The target is a MAE_28990/MAE_18760 family HEPN-like nuclease from Clostridium.

Target sequence: MSSNQIKELKDYLNEEIEWRIAELGIIKANTTIKNLSERRKEVIIKYSVMAIYSLFEGFVVKSFQEYINQINKKKIKRKELNIKLITYHIDSKYKLNDKRSNRSSKESFVTELNNFFCKEEIELGRKIETQSNVNMKVLNNLLYSFNLESIENSDLEGKLNKLLMFRNSLAHGETSLRVDSELIQIFTDTVVRLMDLINDKIIEGIISEKYLA

Starting minibinder sequence: MTETERDRERLRELRAELLRLYAELGASDGEEKDRIIARMRAVRDEAKALKDKIWDDLQESLRRQ

Structure prediction before any mutation:
Amino acid sequence: MSSNQIKELKDYLNEEIEWRIAELGIIKANTTIKNLSERRKEVIIKYSVMAIYSLFEGFVVKSFQEYINQINKKKIKRKELNIKLITYHIDSKYKLNDKRSNRSSKESFVTELNNFFCKEEIELGRKIETQSNVNMKVLNNLLYSFNLESIENSDLEGKLNKLLMFRNSLAHGETSLRVDSELIQIFTDTVVRLMDLINDKIIEGIISEKYLA
Amino acid sequence: MTETERDRERLRELRAELLRLYAELGASDGEEKDRIIARMRAVRDEAKALKDKIWDDLQESLRRQ
């Protein structure tokens, strides 16, 4: 039973990675199409940045959602779940305001947490908060929320930050940014590498039962 | 470098190669396209075997604890 769930998660993530790699390859090939005006090449390359980021953010969302789905199938009792997962979903469900002073802060939160621990089971919500801007900090906050190890790689962080900067600038109509096929190569390589690392963290998490207390 | 670390590095190389092959496939035709498709199958087969090995090794190491 649990071995079958690990296989399901592995197969799901592998399929999600492979079709996104195929799409990234097509995007990269499009930057070398011959017999297009320079204007058309510039447009293709600029919108490739948006597509590359969308493929990455989509993978982050889909991978954590499937992790949650597999955890929920285990029907784990609340007292056996890792506190970080409970905290993440309680915060989402009850809209705990971070900027609460003395009146309602720690006592209210502890009371809500105690009430949840008195119940037998909880189904974790599937909402994944990306803030539509998945940089390494956002990604590592997600990993932390699921008691998974962070991805520490300053080179990848820098490249992901650049991808986001270009996506944001192009979305706001900035026309002065130069994007060429070499930069597209860097962005696609970065996304493939990050998807592989996220896959590793999630599969390690299910195998090592990082969702338990 | 441990065996698992070498295996993960090899897996990363295979995924990077797969990205390059999909890019080359889009710009190829004829016999070159067939050769690329055959290489892609080989890359996917090796990656699958390696992924299975990496995760089987992790599960076994946890059983020994």

All structures and binding outcomes described here were predicted by a computational model, and none was measured in an experiment.

## Variant 1: R12N

The swap R12N, in the binder's first helix, decreased predicted affinity. Arg12 had rested against the target's Arg193, bringing like charges close together. Asn12 kept that contact without the repulsion, but the binder's Leu19 lost its contact with target Val192. Removing the charge was therefore not enough, perhaps because the short, polar asparagine offered too little surface for packing. The starting design remained the baseline.

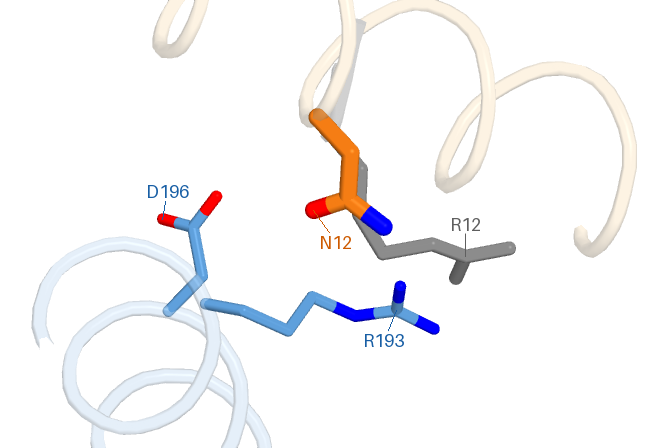
R12N beside target Arg193 and Asp196, with the old side chain in gray, the new one in orange and the target's residues in blue. Here and below, any dashes link polar atoms that lie close in one sampled model; a bond that most other predictions lack is treated as absent in the text.

## Variant 2: L19F

With L19F in the first helix, the design was far less likely to bind, by the model. Leu19 had nestled among the target's Ile21, Leu24, Thr188, Asp189 and Val192. The variant could not be placed reliably on the target, so there were no new contacts to compare. A rigid ring larger than leucine may have been hard to accommodate in the interface as it then stood, and the swap was dropped.

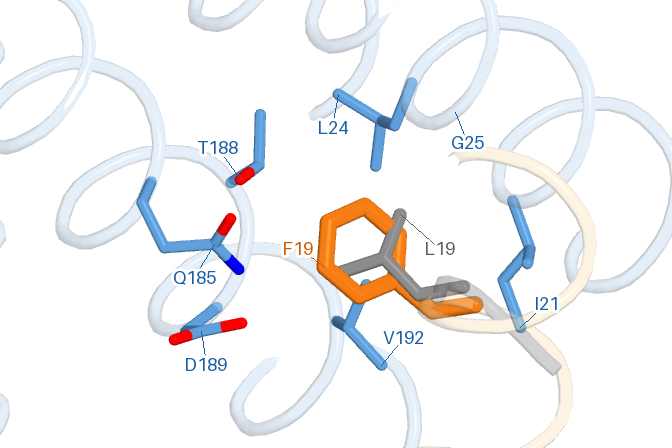
L19F among target Ile21, Leu24, Thr188, Asp189 and Val192.

## Variant 3: A23L

The modelled interaction became much weaker with A23L. In the baseline, Ala23 of the first helix lay against the target's Gly25 and Lys28, whereas the leucine variant had no dependable binding arrangement. Glycine has no side chain and lets a neighbouring helix approach closely. Alanine's methyl group probably suited that narrow gap, where leucine would have pushed the helices apart. Ala23 was kept.

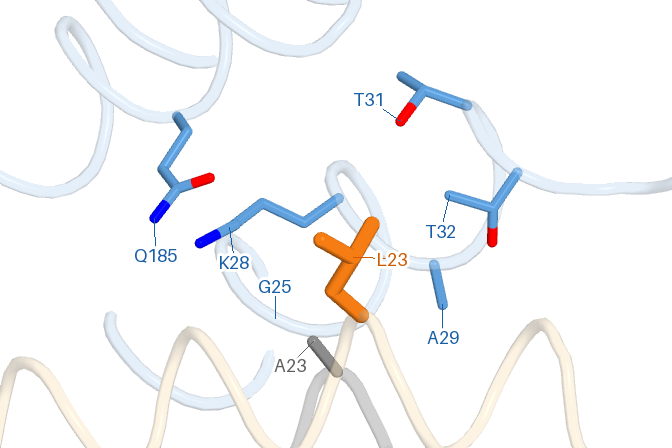
A23L opposite target Gly25, Lys28 and Ala29.

## Variant 4: Y22F

Y22F, which removed a hydroxyl group from the first helix, was inferior by the score. Phe22 met the target's Ile21 and Ala22 just as Tyr22 had, and the binder's Arg44 even gained a salt bridge to target Glu18. These contacts did not explain the decline, and the baseline kept its tyrosine.

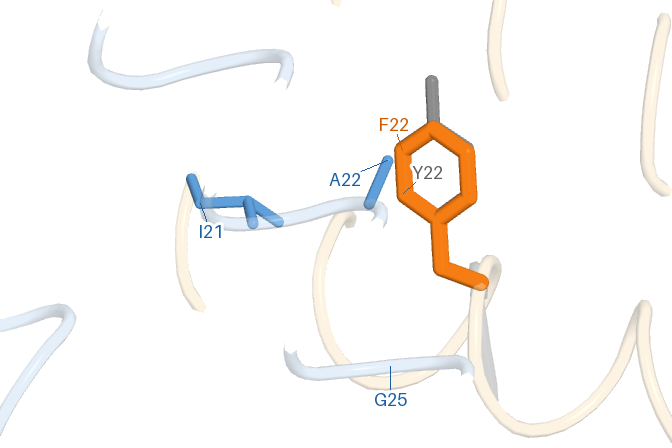
Y22F with target Ile21, Ala22 and Gly25.

## Variant 5: Y22D

At the same position, Y22D sharply decreased predicted affinity. Tyrosine's ring had covered the target's Ile21 and Ala22, and with aspartate the model found no convincing complex. A short, charged side chain is costly to remove from water and makes a poor partner for nonpolar surface. Together, the swaps at position 22 suggested that the ring mattered most and that the hydroxyl added something further. Tyr22 stayed.

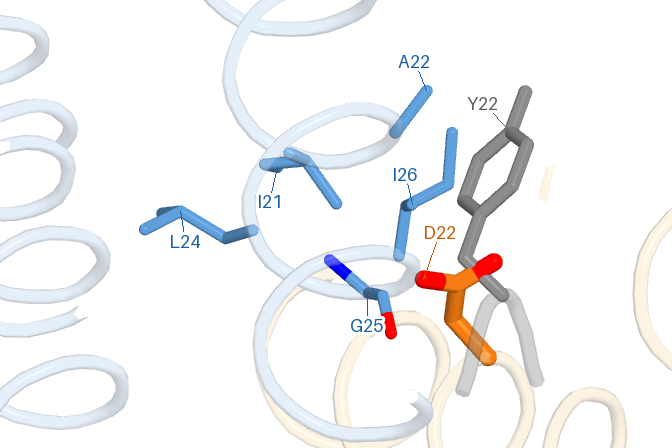
Y22D near target Ile21, Ala22, Leu24 and Gly25.

## Variant 6: R20I

The first-helix swap R20I was far inferior by the score and was discarded. Both Arg20 and Ile20 only grazed the target's Lys28. In the second helix, the binder's Trp55 gained a contact with target Ile6 and lost those with Asp200 and Glu204. That distant change may have reflected a shift in how the binder sat, but the local contacts did not account for so large a loss.

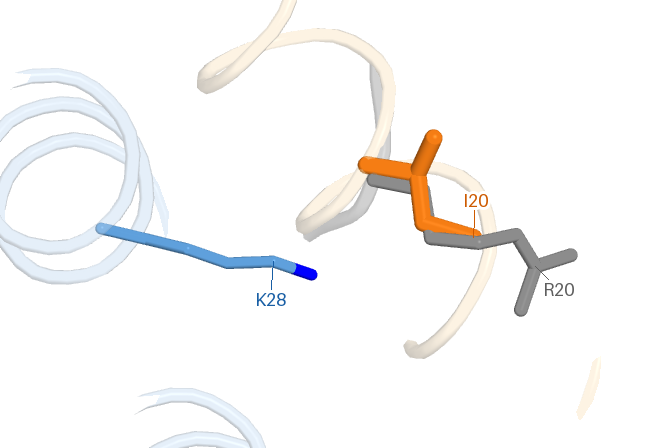
R20I beside target Lys28.

## Variant 7: R8M

R8M, early in the first helix, made the modelled interaction much weaker. Arg8 had formed a salt bridge with the target's Glu204, and with methionine the binder's placement became uncertain. Methionine is long and flexible like arginine but has no charge, so the missing ion pair was the likely cause. The baseline was unchanged.

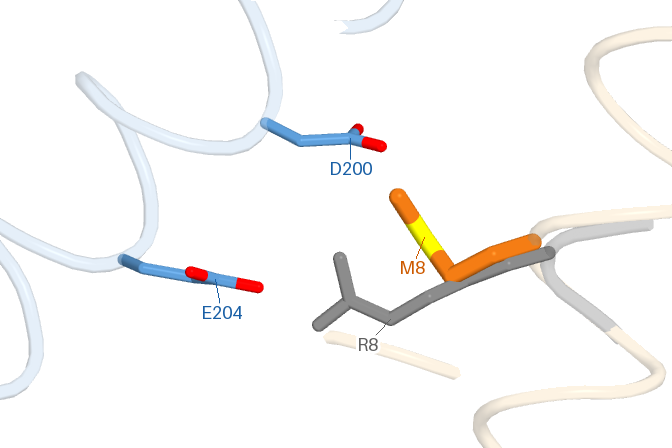
R8M, superimposed on the baseline's pose, with target Asp200 and Glu204.

## Variant 8: R8I

By the model, a binder carrying R8I was much less likely to bind. Isoleucine could not replace the salt bridge from Arg8 to target Glu204, and again no trustworthy complex emerged. A flexible and a branched hydrophobic residue had now fared alike, which pointed to charge more than shape as the requirement near this acidic part of the target. The swap was not kept.

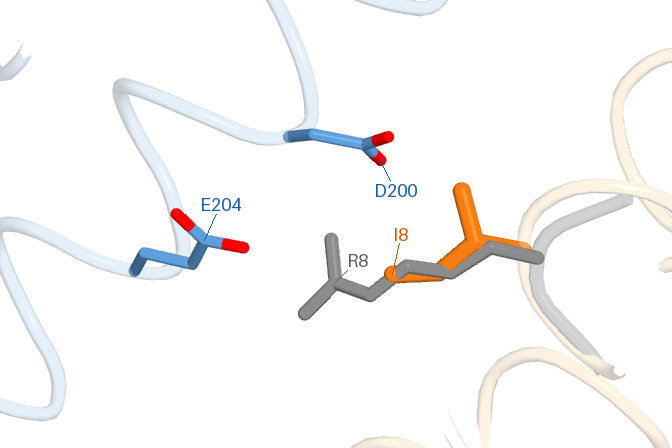
R8I, superimposed on the baseline's pose, with target Asp200 and Glu204.

## Variant 9: R44K

Predicted affinity was about the same after R44K, in the second helix. Arg44 had made only glancing contact with the target's Glu18, and Lys44 did likewise. Exchanging one long, positive side chain for another at a loosely engaged position apparently altered little. The baseline retained Arg44.

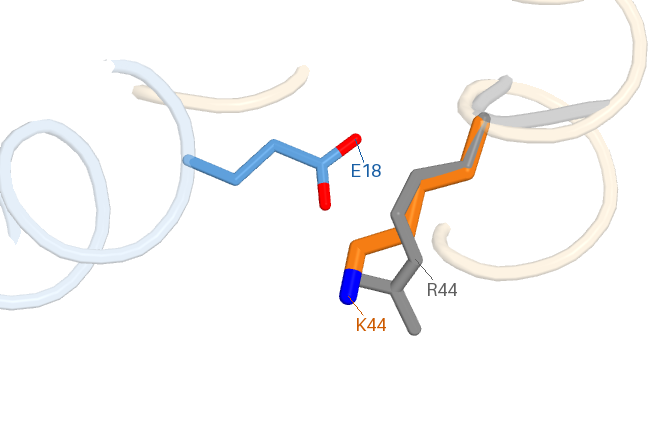
R44K next to target Glu18.

## Variant 10: R12F

R12F, in the first helix, increased predicted affinity. Phe12 kept the contact with target Arg193, shed the repulsion that Arg12 had carried, and also reached target Val192. Elsewhere, salt bridges formed from binder Glu9 to target Arg193 and from binder Arg44 to target Glu18.

The comparison with R12N was instructive, since both swaps removed the positive charge but only phenylalanine helped. The benefit probably depended on its broad nonpolar face, which could cover the valine and the hydrocarbon stem of the target's arginine. This variant became the baseline.

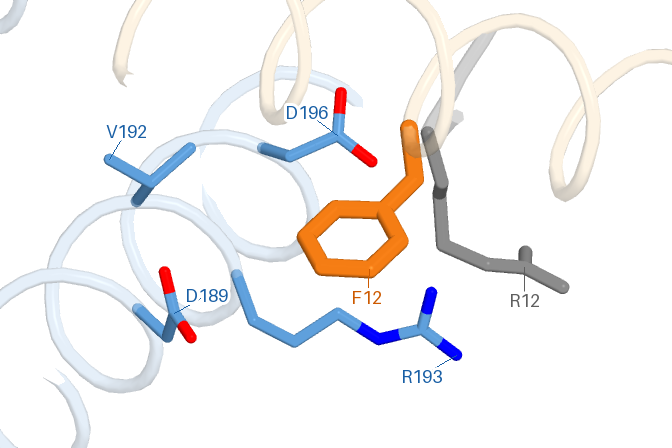
R12F with target Asp189, Val192, Arg193 and Asp196.

## Variant 11: R15Y

Against the new baseline, the first-helix swap R15Y weakened the modelled interaction. Arg15 had lain along the target's Ile17 and Ile21 while forming a salt bridge with Asp196. Tyr15 touched the same residues but could not supply the ion pair, and a new salt bridge from binder Arg8 to target Asp200 did not make up the difference. Arginine seemed to suit this mixed surface by joining a nonpolar stem to a charged tip, and it was retained.

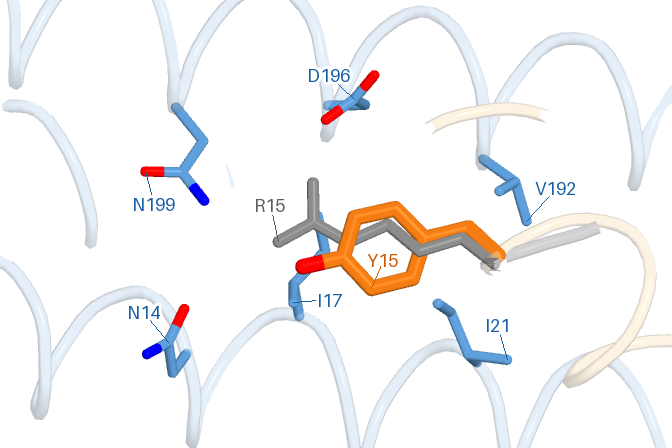
R15Y among target Ile17, Ile21 and Asp196.

## Variant 12: R8K

The variant with R8K was superior by the score. Arg8 had both pressed against the target's Glu204 and formed a salt bridge with it, while Lys8 kept only the bridge. Beside the earlier losses with methionine and isoleucine, this supported a need for positive charge at position 8, although the contacts did not show why lysine surpassed arginine. R8K joined R12F in the baseline.

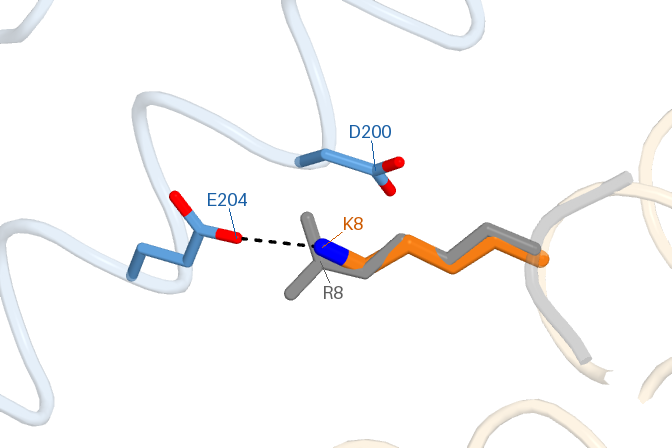
R8K facing target Asp200 and Glu204.

## Variant 13: E9Q

E9Q, in the first helix, left the design about as likely to bind, by the model. Glu9 had formed a salt bridge with the target's Arg193, whereas the neutral Gln9 made no persistent contact with the target. The bridge therefore appeared to contribute little, as often happens when water competes for charged groups at a protein surface. Glu9 remained in the baseline.

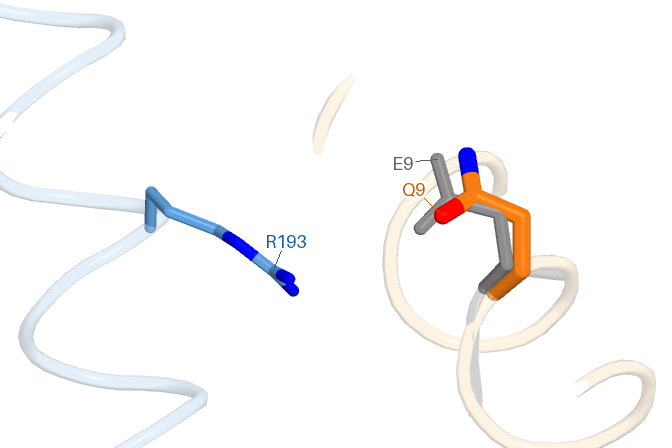
E9Q beside target Arg193.

## Variant 14: W55V

The modelled interaction grew stronger with W55V, in the second helix. Trp55 had spread across the target's Lys10, Asp200, Ile203, Glu204 and Ile207, of which the smaller Val55 kept only Lys10 and Ile207. Other binder residues adjusted. Lys8 gained a salt bridge to target Asp200, Tyr22 reached target Gly25, and Lys51 lost its hydrogen bond to target Asn14 while settling against target Lys10.

Removing the bulky indole may have opened Asp200 to Lys8 and let the helices seat more favorably, even though position 55 itself now touched less of the target. W55V was carried forward with R8K and R12F.

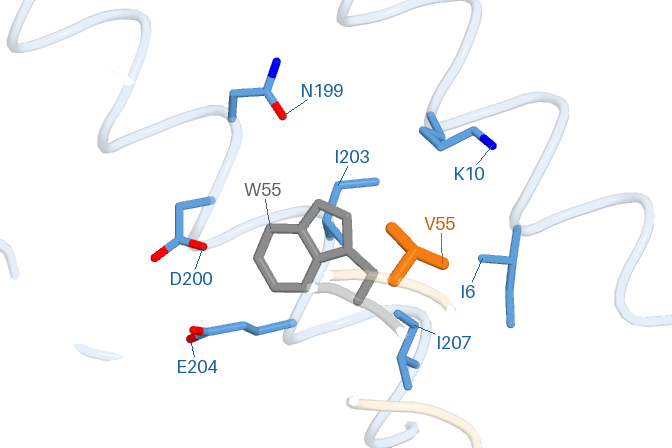
W55V with target Lys10, Asp200, Ile203, Glu204 and Ile207.

## Variant 15: L19F

Repeated on the updated baseline, L19F left predicted affinity essentially unchanged. Phe19 kept leucine's contacts with the target's Leu24, Thr188 and Val192, gave up Asp189, and added Gly25 and Lys28. The binder's Gln59 also lost touch with target Ile6.

The same swap had been very damaging in the starting design, so its effect depended on the rest of the binder. The intervening swaps may together have made the interface more tolerant of the ring, but it brought no advantage, and Leu19 stayed.

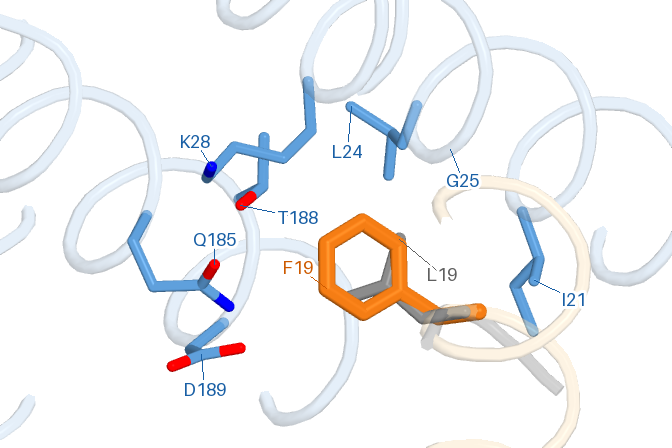
L19F among target Leu24, Gly25, Lys28, Thr188 and Asp189.

## The resulting design

The best design combined R8K, R12F and W55V. It was far superior to the starting design by the score, and its interface was predicted with confidence.

Final sequence: MTETERDKERLFELRAELLRLYAELGASDGEEKDRIIARMRAVRDEAKALKDKIVDDLQESLRRQ

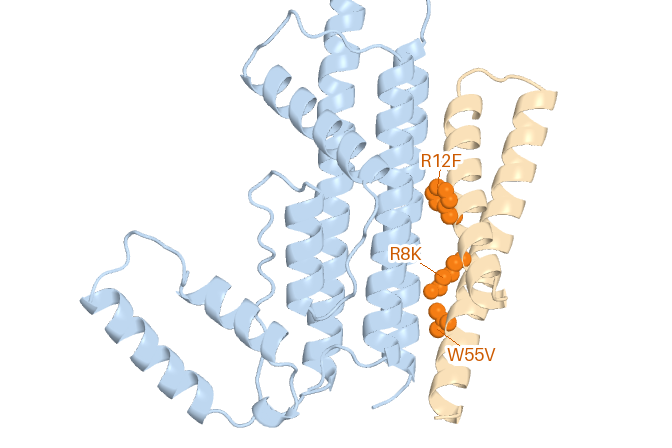
The whole final complex, with the target in pale blue, the binder in pale orange and the side chains changed by R8K, R12F and W55V as orange spheres.

Along the binder's first helix, the predictions favored positive side chains opposite the target's acidic residues: lysine at position 8 for Asp200 and Glu204, and arginine at 15 for Asp196. Position 12, facing target Val192 and Arg193, did best with an uncharged aromatic ring. Leu18 and Tyr22 covered target Ile21, Leu19 filled the site around target Leu24 and Val192, and the small Ala23 fitted against target Gly25.

On the second helix, the model preferred compact valine to tryptophan at position 55. Val55 shared the surface around target Ile207 with Leu58, Gln59 and Leu62, while Arg44 and Asp52 paired with target Glu18 and Lys10, respectively, and Lys51 hydrogen-bonded to target Asn199. Binder positions 18, 51, 52, 58, 59 and 62 were never varied, so their preferences remained untested.

The predictions argued against removing the positive charge at 8 or 15, placing a like charge or a short polar group at 12, replacing Tyr22 with phenylalanine or especially aspartate, and adding bulk at 23. They also disfavored isoleucine at 20, despite its marginal contact, while phenylalanine at 19 was at best neutral. Overall, they favored a binder that matched the target's acidic patch with positive charge and covered its nonpolar surfaces with side chains sized to the available space.